A minibinder against limonene-1,2-epoxide hydrolase

The target is limonene-1,2-epoxide hydrolase from Pseudomonadota: MSANVGRKQAGKEHRGNETAQAVALVREFFEATVATPEGFWNSFHAYFNDGTIWENVGLAQTIGPEEATNFARAFPVQFHHMRIEDLVLSGEGNRIHAERVDHFCRQDGTIILTVRALGVIEIEGGKIARWRDYFDTAGFLAAIGQQAG

The starting binder has 92 residues: MLSEEEVEEVVERLLEAETPEDFYRVLKENLKSEEDVRRFAKKLAEKADKPFPEEAEEIFEALLKLYLRNPDASSKGATAFGWAYAKKYKKQ

In silico complex, binder last:
């Protein structure tokens, strides 16, 4: 009788620990993306596996850190660094939701482009396995086209 | 299999595209294989003007490969970025 209570409690604590670890990893990842000017794309090698699927819904889907880095580097409007505002993380187990506002900034802090996004991020083996971002892609593409022209 | 002259003509059309939609149309008509990706990316990088990022061939190859692998999921981002990048280099 007492052994059953111990097993249930351990299972509950395991799921709570998994969620807390996943949230911490996702927070660390987003902090890395803004820590240096190169952080937005250089952090992919630290946090992705070779099979990690990153989808910018309606724009592109990449597999692995090399494709993700190259897609991020292909951003046709030069910016100096990123800022993230209003990051809210939630989820259960290895599936985390990340709502935030991403700013692409010049060196003097002037905002070039702002994207409000909701991400769904799945953690596996201490790495990001899947990341899907939802945002206003029509507005994003329009802004990109104007600045490139 | 495109001839070298045909590759050059396609790349010139990509560089001269006035809109992302024109860029997309050229890719849809001509980009059929990974060999096309390599040939188009190399020629795009060779024809770009200064200043040109050292990794431009790699960037074009990555964008065109994303398009080829999954046009439904990646065509809008790959072509818009590709067009904007090609336009930036041509204006140099």
């Amino acid at each position: 009788m007492s052994a059953n209570v111990g097993r249930k409690q351990a299972g509950k604590e395991h799921r709570g620990n998994e969620t807390a670890q996943a949230v911490a990893l996702v927070r660390e990842f987003f902090e890395a993306t803004v820590a240096t000017p190169e952080g937005f794309w250089n952090s992919f090698h630290a946090y992705f596996n070779d099979g990690t699927i990153w989808e910018n819904v309606g724009l592109a889907q990449t597999i692995g850190p090399e494709e993700a880095t190259n897609f991020a580097r292909a951003f046709p409007v030069q910016f100096h660094h990123m800022r993230i505002e209003d990051l809210v993380l939630s989820g259960e187990g290895n599936r985390i939701h990340a709502e935030r506002v991403d700013h692409f900034c010049r060196q003097d802090g002037t905002i070039i482009l702002t994207v409000r996004a909701l991400g769904v991020i799945e953690i596996e083996g201490g790495k990001i396995a899947r990341w899907r971002d939802y945002f206003d892609t029509a507005g994003f593409l329009a802004a990109i086209g104007q600045q490139a022209g | 299999m495109l001839s070298e002259e045909e590759v050059e003509e396609v790349v010139e059309r990509l560089l001269e595209a006035e809109t992302p939609e024109d860029f997309y149309r050229v890719l849809k008509e001509n980009l059929k294989s990974e060999e096309d990706v390599r040939r188009f990316a190399k020629k795009l990088a060779e024809k770009a003007d200064k200043p040109f990022p050292e990794e431009a061939e790699e960037i074009f190859e990555a964008l065109l490969k994303l398009y080829l692998r999954n046009p439904d999921a990646s065509s809008k981002g790959a072509t818009a970025f590709g067009w904007a990048y090609a336009k930036k280099y041509k204006k140099q």

The site runs from a target strand (L59 to I63) through a helix bearing E67, N70, F71 and A74 into the loop at F75 and P76, with F140 nearby. The binder meets it with its fourth and fifth helices. Every structure and outcome here reflects a model's prediction of the interface, not a laboratory measurement. Edits are always to the binder, and each variant is built on and compared with the reference, the best design so far.

The first variant is A62->S + S74->N + A78->I + K91->H. A62 rests against target N70, S74 lies on target A60 and hydrogen-bonds to the Q61 backbone, A78 grazes target L59, and K91 has no lasting contact. Predicted binding is much stronger, and this becomes the reference. S62 adds a hydrogen bond to target N70, N74 keeps the serine's contacts, I78 just reaches target F71, and H91 stays free. The added bond may help, though no edit can be credited alone.

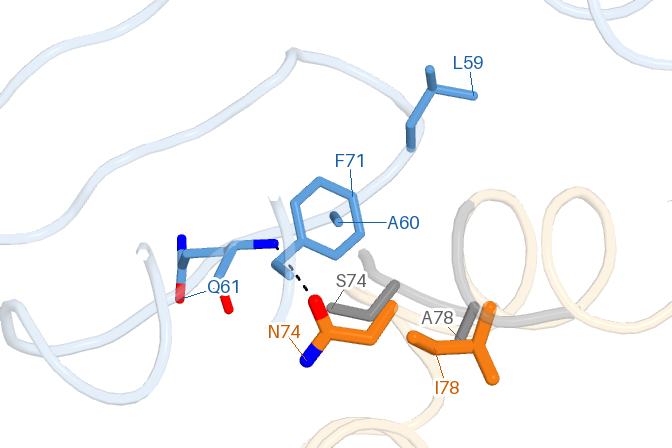
S74->N and A78->I beside target L59, A60, Q61 and F71, with old side chains gray, new ones orange and target residues blue. These views use one predicted model apiece and draw its polar contacts as dashes; the text follows the consensus of the predictions, so the two can differ.

In E58->K + F81->N, the glutamate has no steady partner, while F81 sits among target F71, A74, F75, P76 and I144. Predicted affinity falls sharply. K58 forms a salt bridge with target E66, but N81 retains only F71. A small polar amide probably cannot replace a ring in this hydrophobic patch.

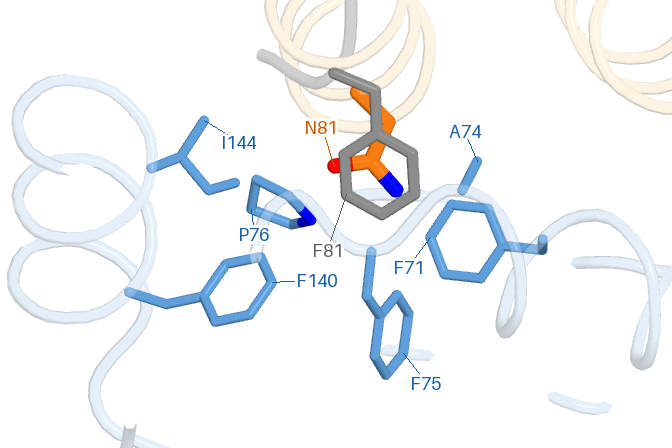
F81->N with target F71, A74, F75, P76, F140 and I144.

F81->L + A84->Y changes the same ring and an alanine resting on target P76. Binding is predicted to be far weaker. L81 reaches only target F71 and A74, Y84 meets Q147 and A148 instead of P76, and binder Y85 and K88 also lose P76. Hydrophobicity alone may not suffice at 81, although the bulky tyrosine could share the blame.

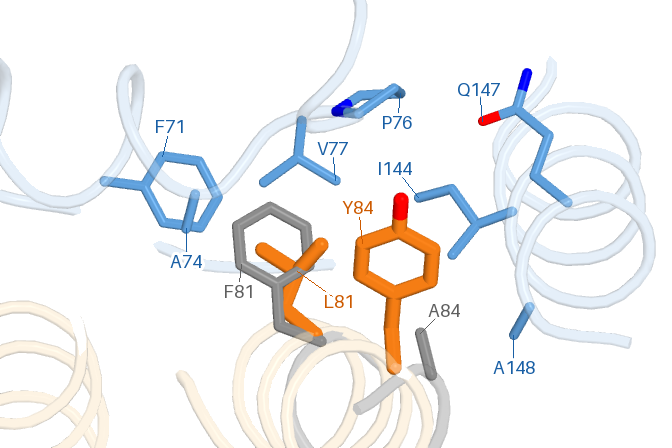
F81->L and A84->Y near target F71, A74, P76, Q147 and A148.

Next comes R69->K + A73->L. R69 forms a salt bridge with target E67, lies against I63 and hydrogen-bonds to the Q61 backbone; A73 skims the target strand. The result is a large drop in predicted affinity. L73 touches target Q61, and K69 keeps only the salt bridge. Lysine preserves the charge but lacks arginine's broad guanidinium group, which seems to bridge the target's helix and strand.

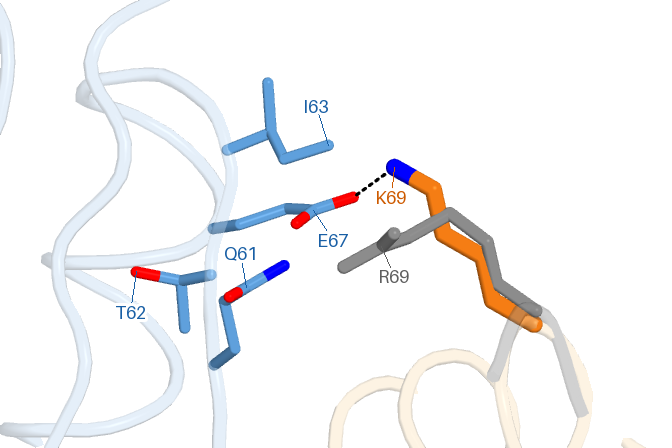
R69->K with target Q61, T62, I63 and E67.

L66->I + K88->R alters a leucine touching target T62 and a lysine that meets target A148 and bonds to the P76 backbone. Predicted binding is stronger, and both edits are carried forward. I66 lies against target E67, while R88 bonds to the backbones of target F75 and P76 and rests on Q78. Arginine's multiple hydrogen-bond donors plausibly suit the loop's exposed carbonyls.

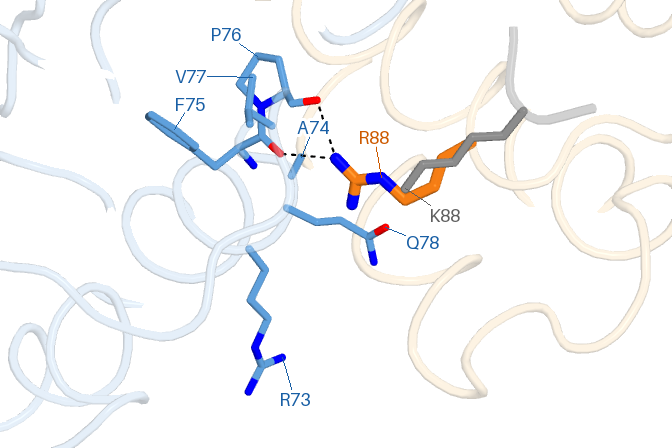
K88->R near target F75, P76 and Q78, with the old binder overlaid on the new pose.

In E58->K + I59->V, E58 now touches target N70 and sits near the like-charged E66, and I59 contacts target R73 and A74. Predicted affinity rises, making this the reference. K58 makes a hydrogen bond involving backbone with target N70, V59 touches N70 and R73, and binder K65 gains a salt bridge to target E67. Relief of charge repulsion is a likely contribution. That E58->K appears here too suggests its earlier setback came from F81->N.

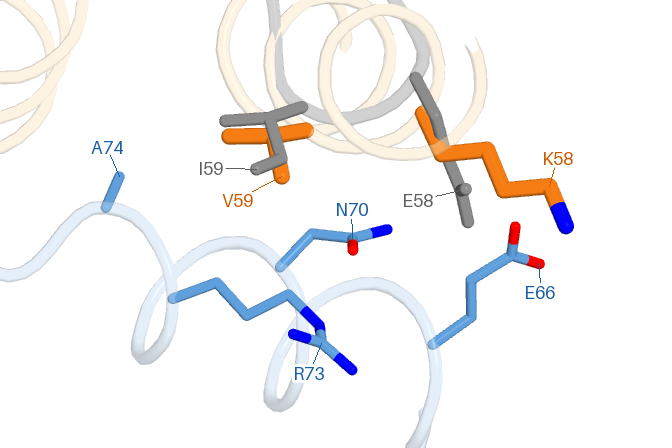
I59->V and E58->K with target E66, N70, R73 and A74.

The next variant is E55->D + K58->L + L63->F + R88->E. Binder E55 pairs with target R73, K58 bonds to N70, L63 covers F71 and A74, and R88 holds the F75 backbone and Q78. Predicted binding weakens greatly. D55 and F63 keep their partners, but L58 only brushes target N70 and E88 merely touches V77. Glutamate cannot donate a hydrogen bond to a carbonyl, which may explain part of the loss.

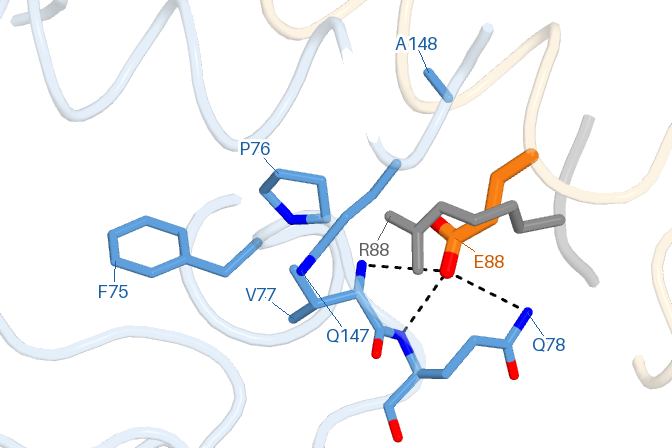
R88->E with target F75, P76, V77 and Q78.

V59->M + R69->H + A84->L + R88->E replaces the valine against target N70 and R73, the alanine on P76, and the arginines gripping strand and loop. Predicted affinity falls steeply. The binder cannot be placed with confidence, so its new contacts are unknown; removing both arginines is a plausible cause.

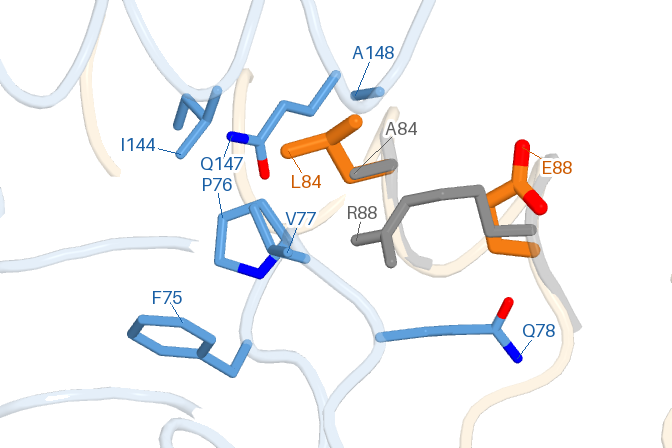
R88->E and A84->L near target F75, P76 and Q78, with the variant overlaid on the reference pose.

With A80->S + Q92->E, the alanine lightly contacts target P76 and L141, and the terminal glutamine hydrogen-bonds to target Q78. Predicted binding is weaker. S80 remains at the fringe, and E92 has no stable partner. The lost bond, or a hydroxyl beside nonpolar residues, could be responsible.

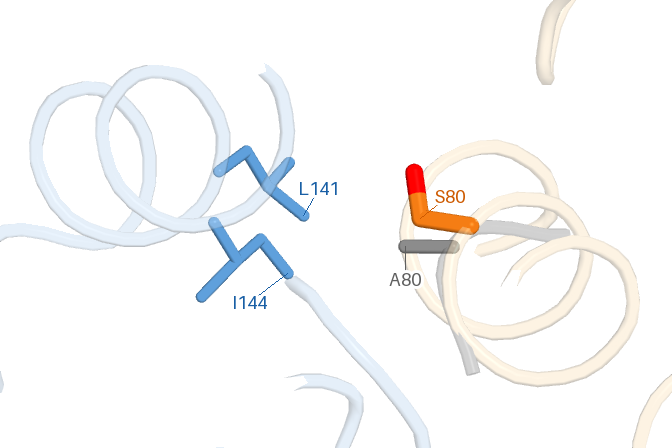
A80->S with target L141 and I144.

I66->W + S75->V + A84->G + Q92->D involves residues that respectively touch target T62 and E67, graze L59, rest on P76 and bond to Q78. Expected affinity is much lower. No reliable pose emerges to explain why, though tryptophan may crowd the interface and glycine may loosen the helix.

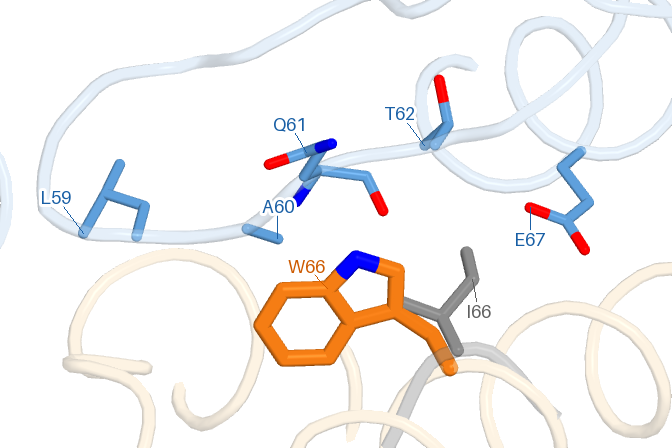
I66->W near target T62 and E67, with the variant overlaid on the reference pose.

R69->K + Y85->R exchanges the arginine spanning target Q61, I63 and E67, and a tyrosine lying on target A74. Predicted binding is far weaker. R85 finds the target F75 backbone and P76, but K69 again holds only E67, and binder K58 and V59 lose their contacts with target N70. Both lysine variants let go of the strand at this position, suggesting that charge is only part of R69's job.

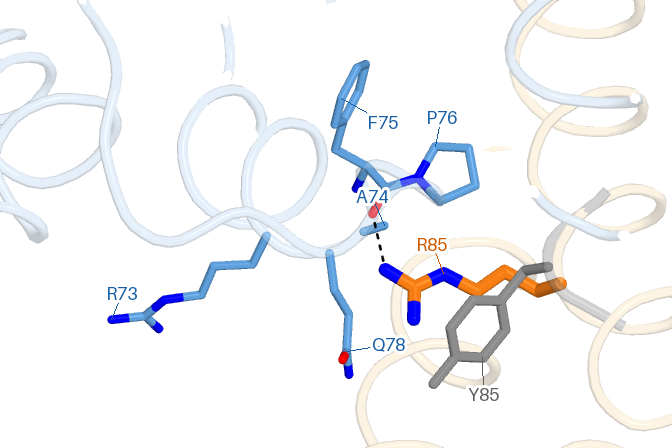
Y85->R near target A74, F75 and P76, with the old binder overlaid on the new pose.

In N74->F + R88->V, the asparagine lies on target A60 and bonds to the Q61 backbone, while the arginine bonds to the F75 backbone. Predicted affinity drops a long way. F74 spreads over target G58 to Q61 without that bond, V88 hardly reaches the loop, and binder G77 loses its backbone hydrogen bond to target L59. Extra nonpolar contact apparently does not repay the lost polar ones.

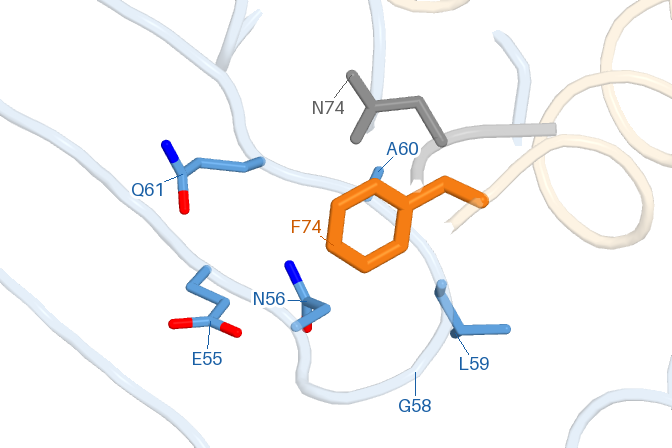
N74->F with target G58, L59, A60 and Q61.

N74->Y + R88->E revisits those two residues, bonded to the backbones of target Q61 and F75. The prediction is for much weaker binding. Y74 gains a hydrogen bond to target E55, but the Q61 bond and the link from binder G77 to target L59 vanish, and E88 only skims the loop. A ring at 74 may push the binder's backbone away from the strand.

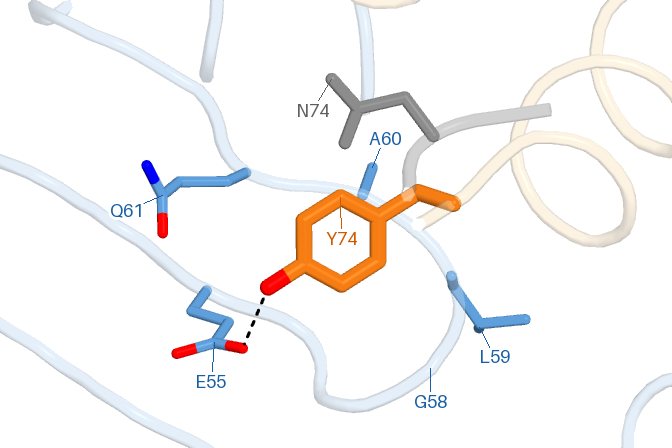
N74->Y with target E55, G58, L59, A60 and Q61.

K58->A + I66->E + K76->L + R88->V changes residues that bond to target N70, touch T62 and E67, brush G58, L59 and L141, and hold the F75 backbone, in that order. Predicted affinity falls heavily. The pose is too uncertain to read, but a glutamate near target E67 would be repelled, and valine cannot supply arginine's bond.

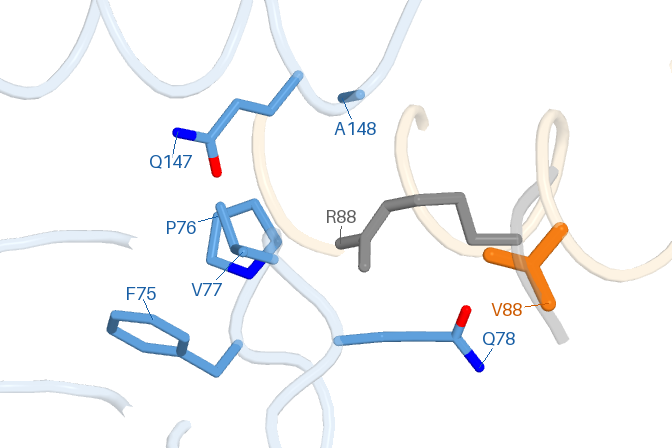
R88->V near target F75, P76 and Q78, with the variant overlaid on the reference pose.

N74->Y + G77->I alters two residues that hydrogen-bond to the target strand's backbone, at Q61 and L59. Predicted binding weakens. Y74 again bonds to target E55, and I77 touches L59, but both original bonds are gone. Glycine probably permits a close approach, although aromatics at 74 break its bond even when it is retained.

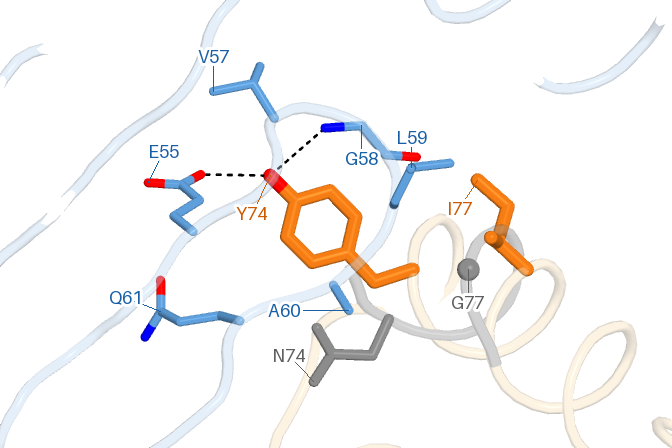
N74->Y and G77->I with target E55, G58, L59, A60 and Q61.

In K58->R + A73->K + K76->F + Y89->N, K58 bonds to target N70, A73 and K76 graze the strand, and Y89 rests on target Q78. Affinity is predicted to fall. R58 keeps the bond, K73 and F76 find no steady partner, and N89 scarcely reaches Q78. Binder R69 and G77 lose their strand hydrogen bonds, so larger neighbors may disturb the fit there.

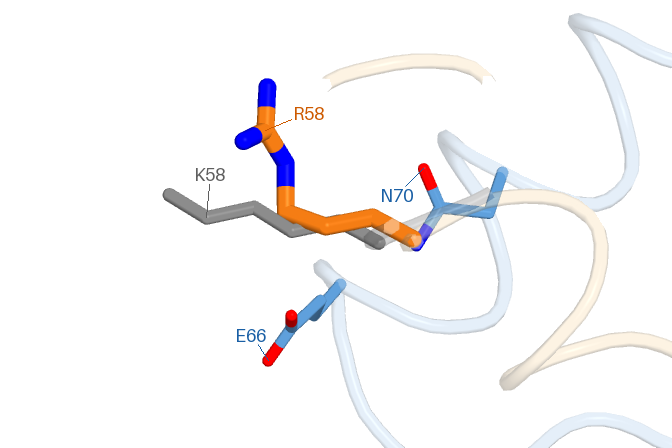
K58->R with target E66 and N70.

R69->Y + A73->L + I78->E + A84->W replaces the arginine paired with target E67, an alanine skimming the strand, an isoleucine against F71 and the alanine on P76. Predicted binding is much weaker. Without a trustworthy pose the cause stays open, but the edits remove a salt bridge and put a charge where a hydrophobic contact was.

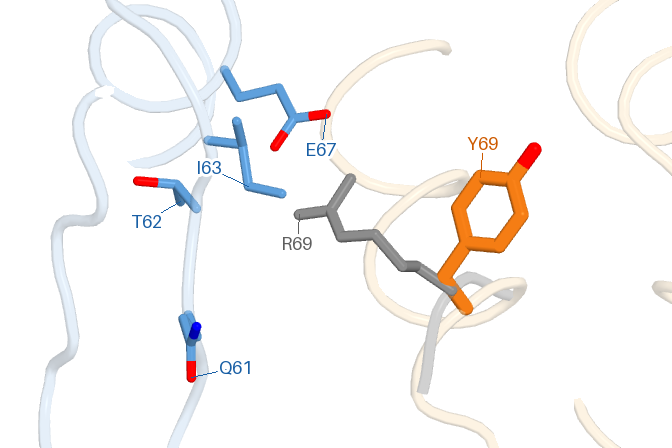
R69->Y near target Q61, I63 and E67, with the variant overlaid on the reference pose.

I66->N + S75->L + K76->L + R88->Y changes the isoleucine against target T62 and E67, two residues brushing L59, and the arginine holding the loop. Predicted affinity falls markedly. N66 hydrogen-bonds to target E67, L75 still only grazes L59, and L76 settles against G58, L59 and L141. However, Y88 meets target A148 instead of the loop, and binder K58 and S62 lose their bonds to target N70, losses that likely outweigh the gains.

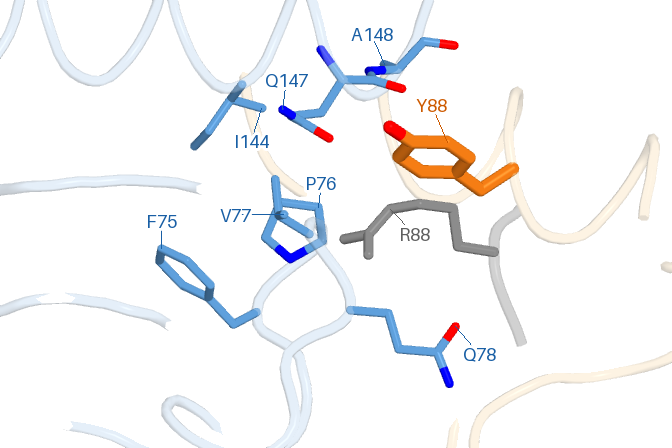
R88->Y with target F75, P76, Q78 and A148.

The best design carries E58->K + I59->V + A62->S + L66->I + S74->N + A78->I + K88->R + K91->H. Its interface is confidently modelled, and its predicted binding is far stronger than the start's: MLSEEEVEEVVERLLEAETPEDFYRVLKENLKSEEDVRRFAKKLAEKADKPFPEEAEKVFESLLKIYLRNPDANSKGITAFGWAYAKRYKHQ

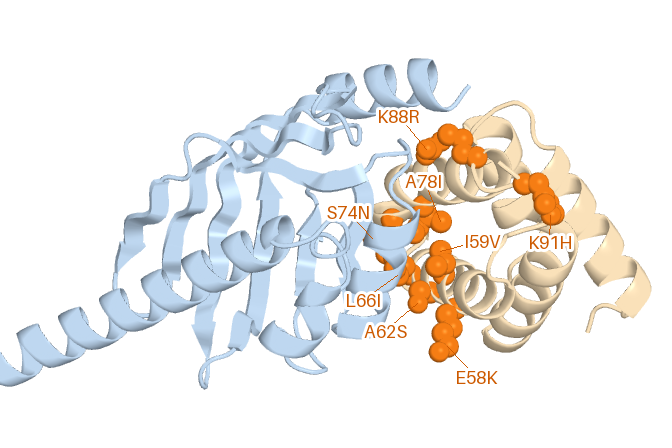
The final complex, with the target pale blue, the binder pale orange and side chains that differ from the start as orange spheres.

Since every variant combines edits, preferences at single positions remain inferences. The predictions favor a hydrophobic center, with binder F81 among target F71, A74, F75, P76 and F140, supported by L63, I78, Y85 and a small A84. They favor arginine at both flanks: R69 for target E67 and the Q61 backbone, and R88 for the loop backbone at F75. Along the target strand, they favor compact binder residues, N74 and G77, that preserve hydrogen bonds to its backbone.

On the target helix, the favored arrangement has binder S62 and K58 bonding to N70, V59 and I66 providing modest nonpolar contact, and E55 and K65 pairing with target R73 and E67. Binder Y89 and Q92 cover target Q78. The predictions argue against shrinking F81, replacing either arginine, adding bulk at binder positions 73, 74, 77 or 84, and placing acidic side chains near target E66 and E67.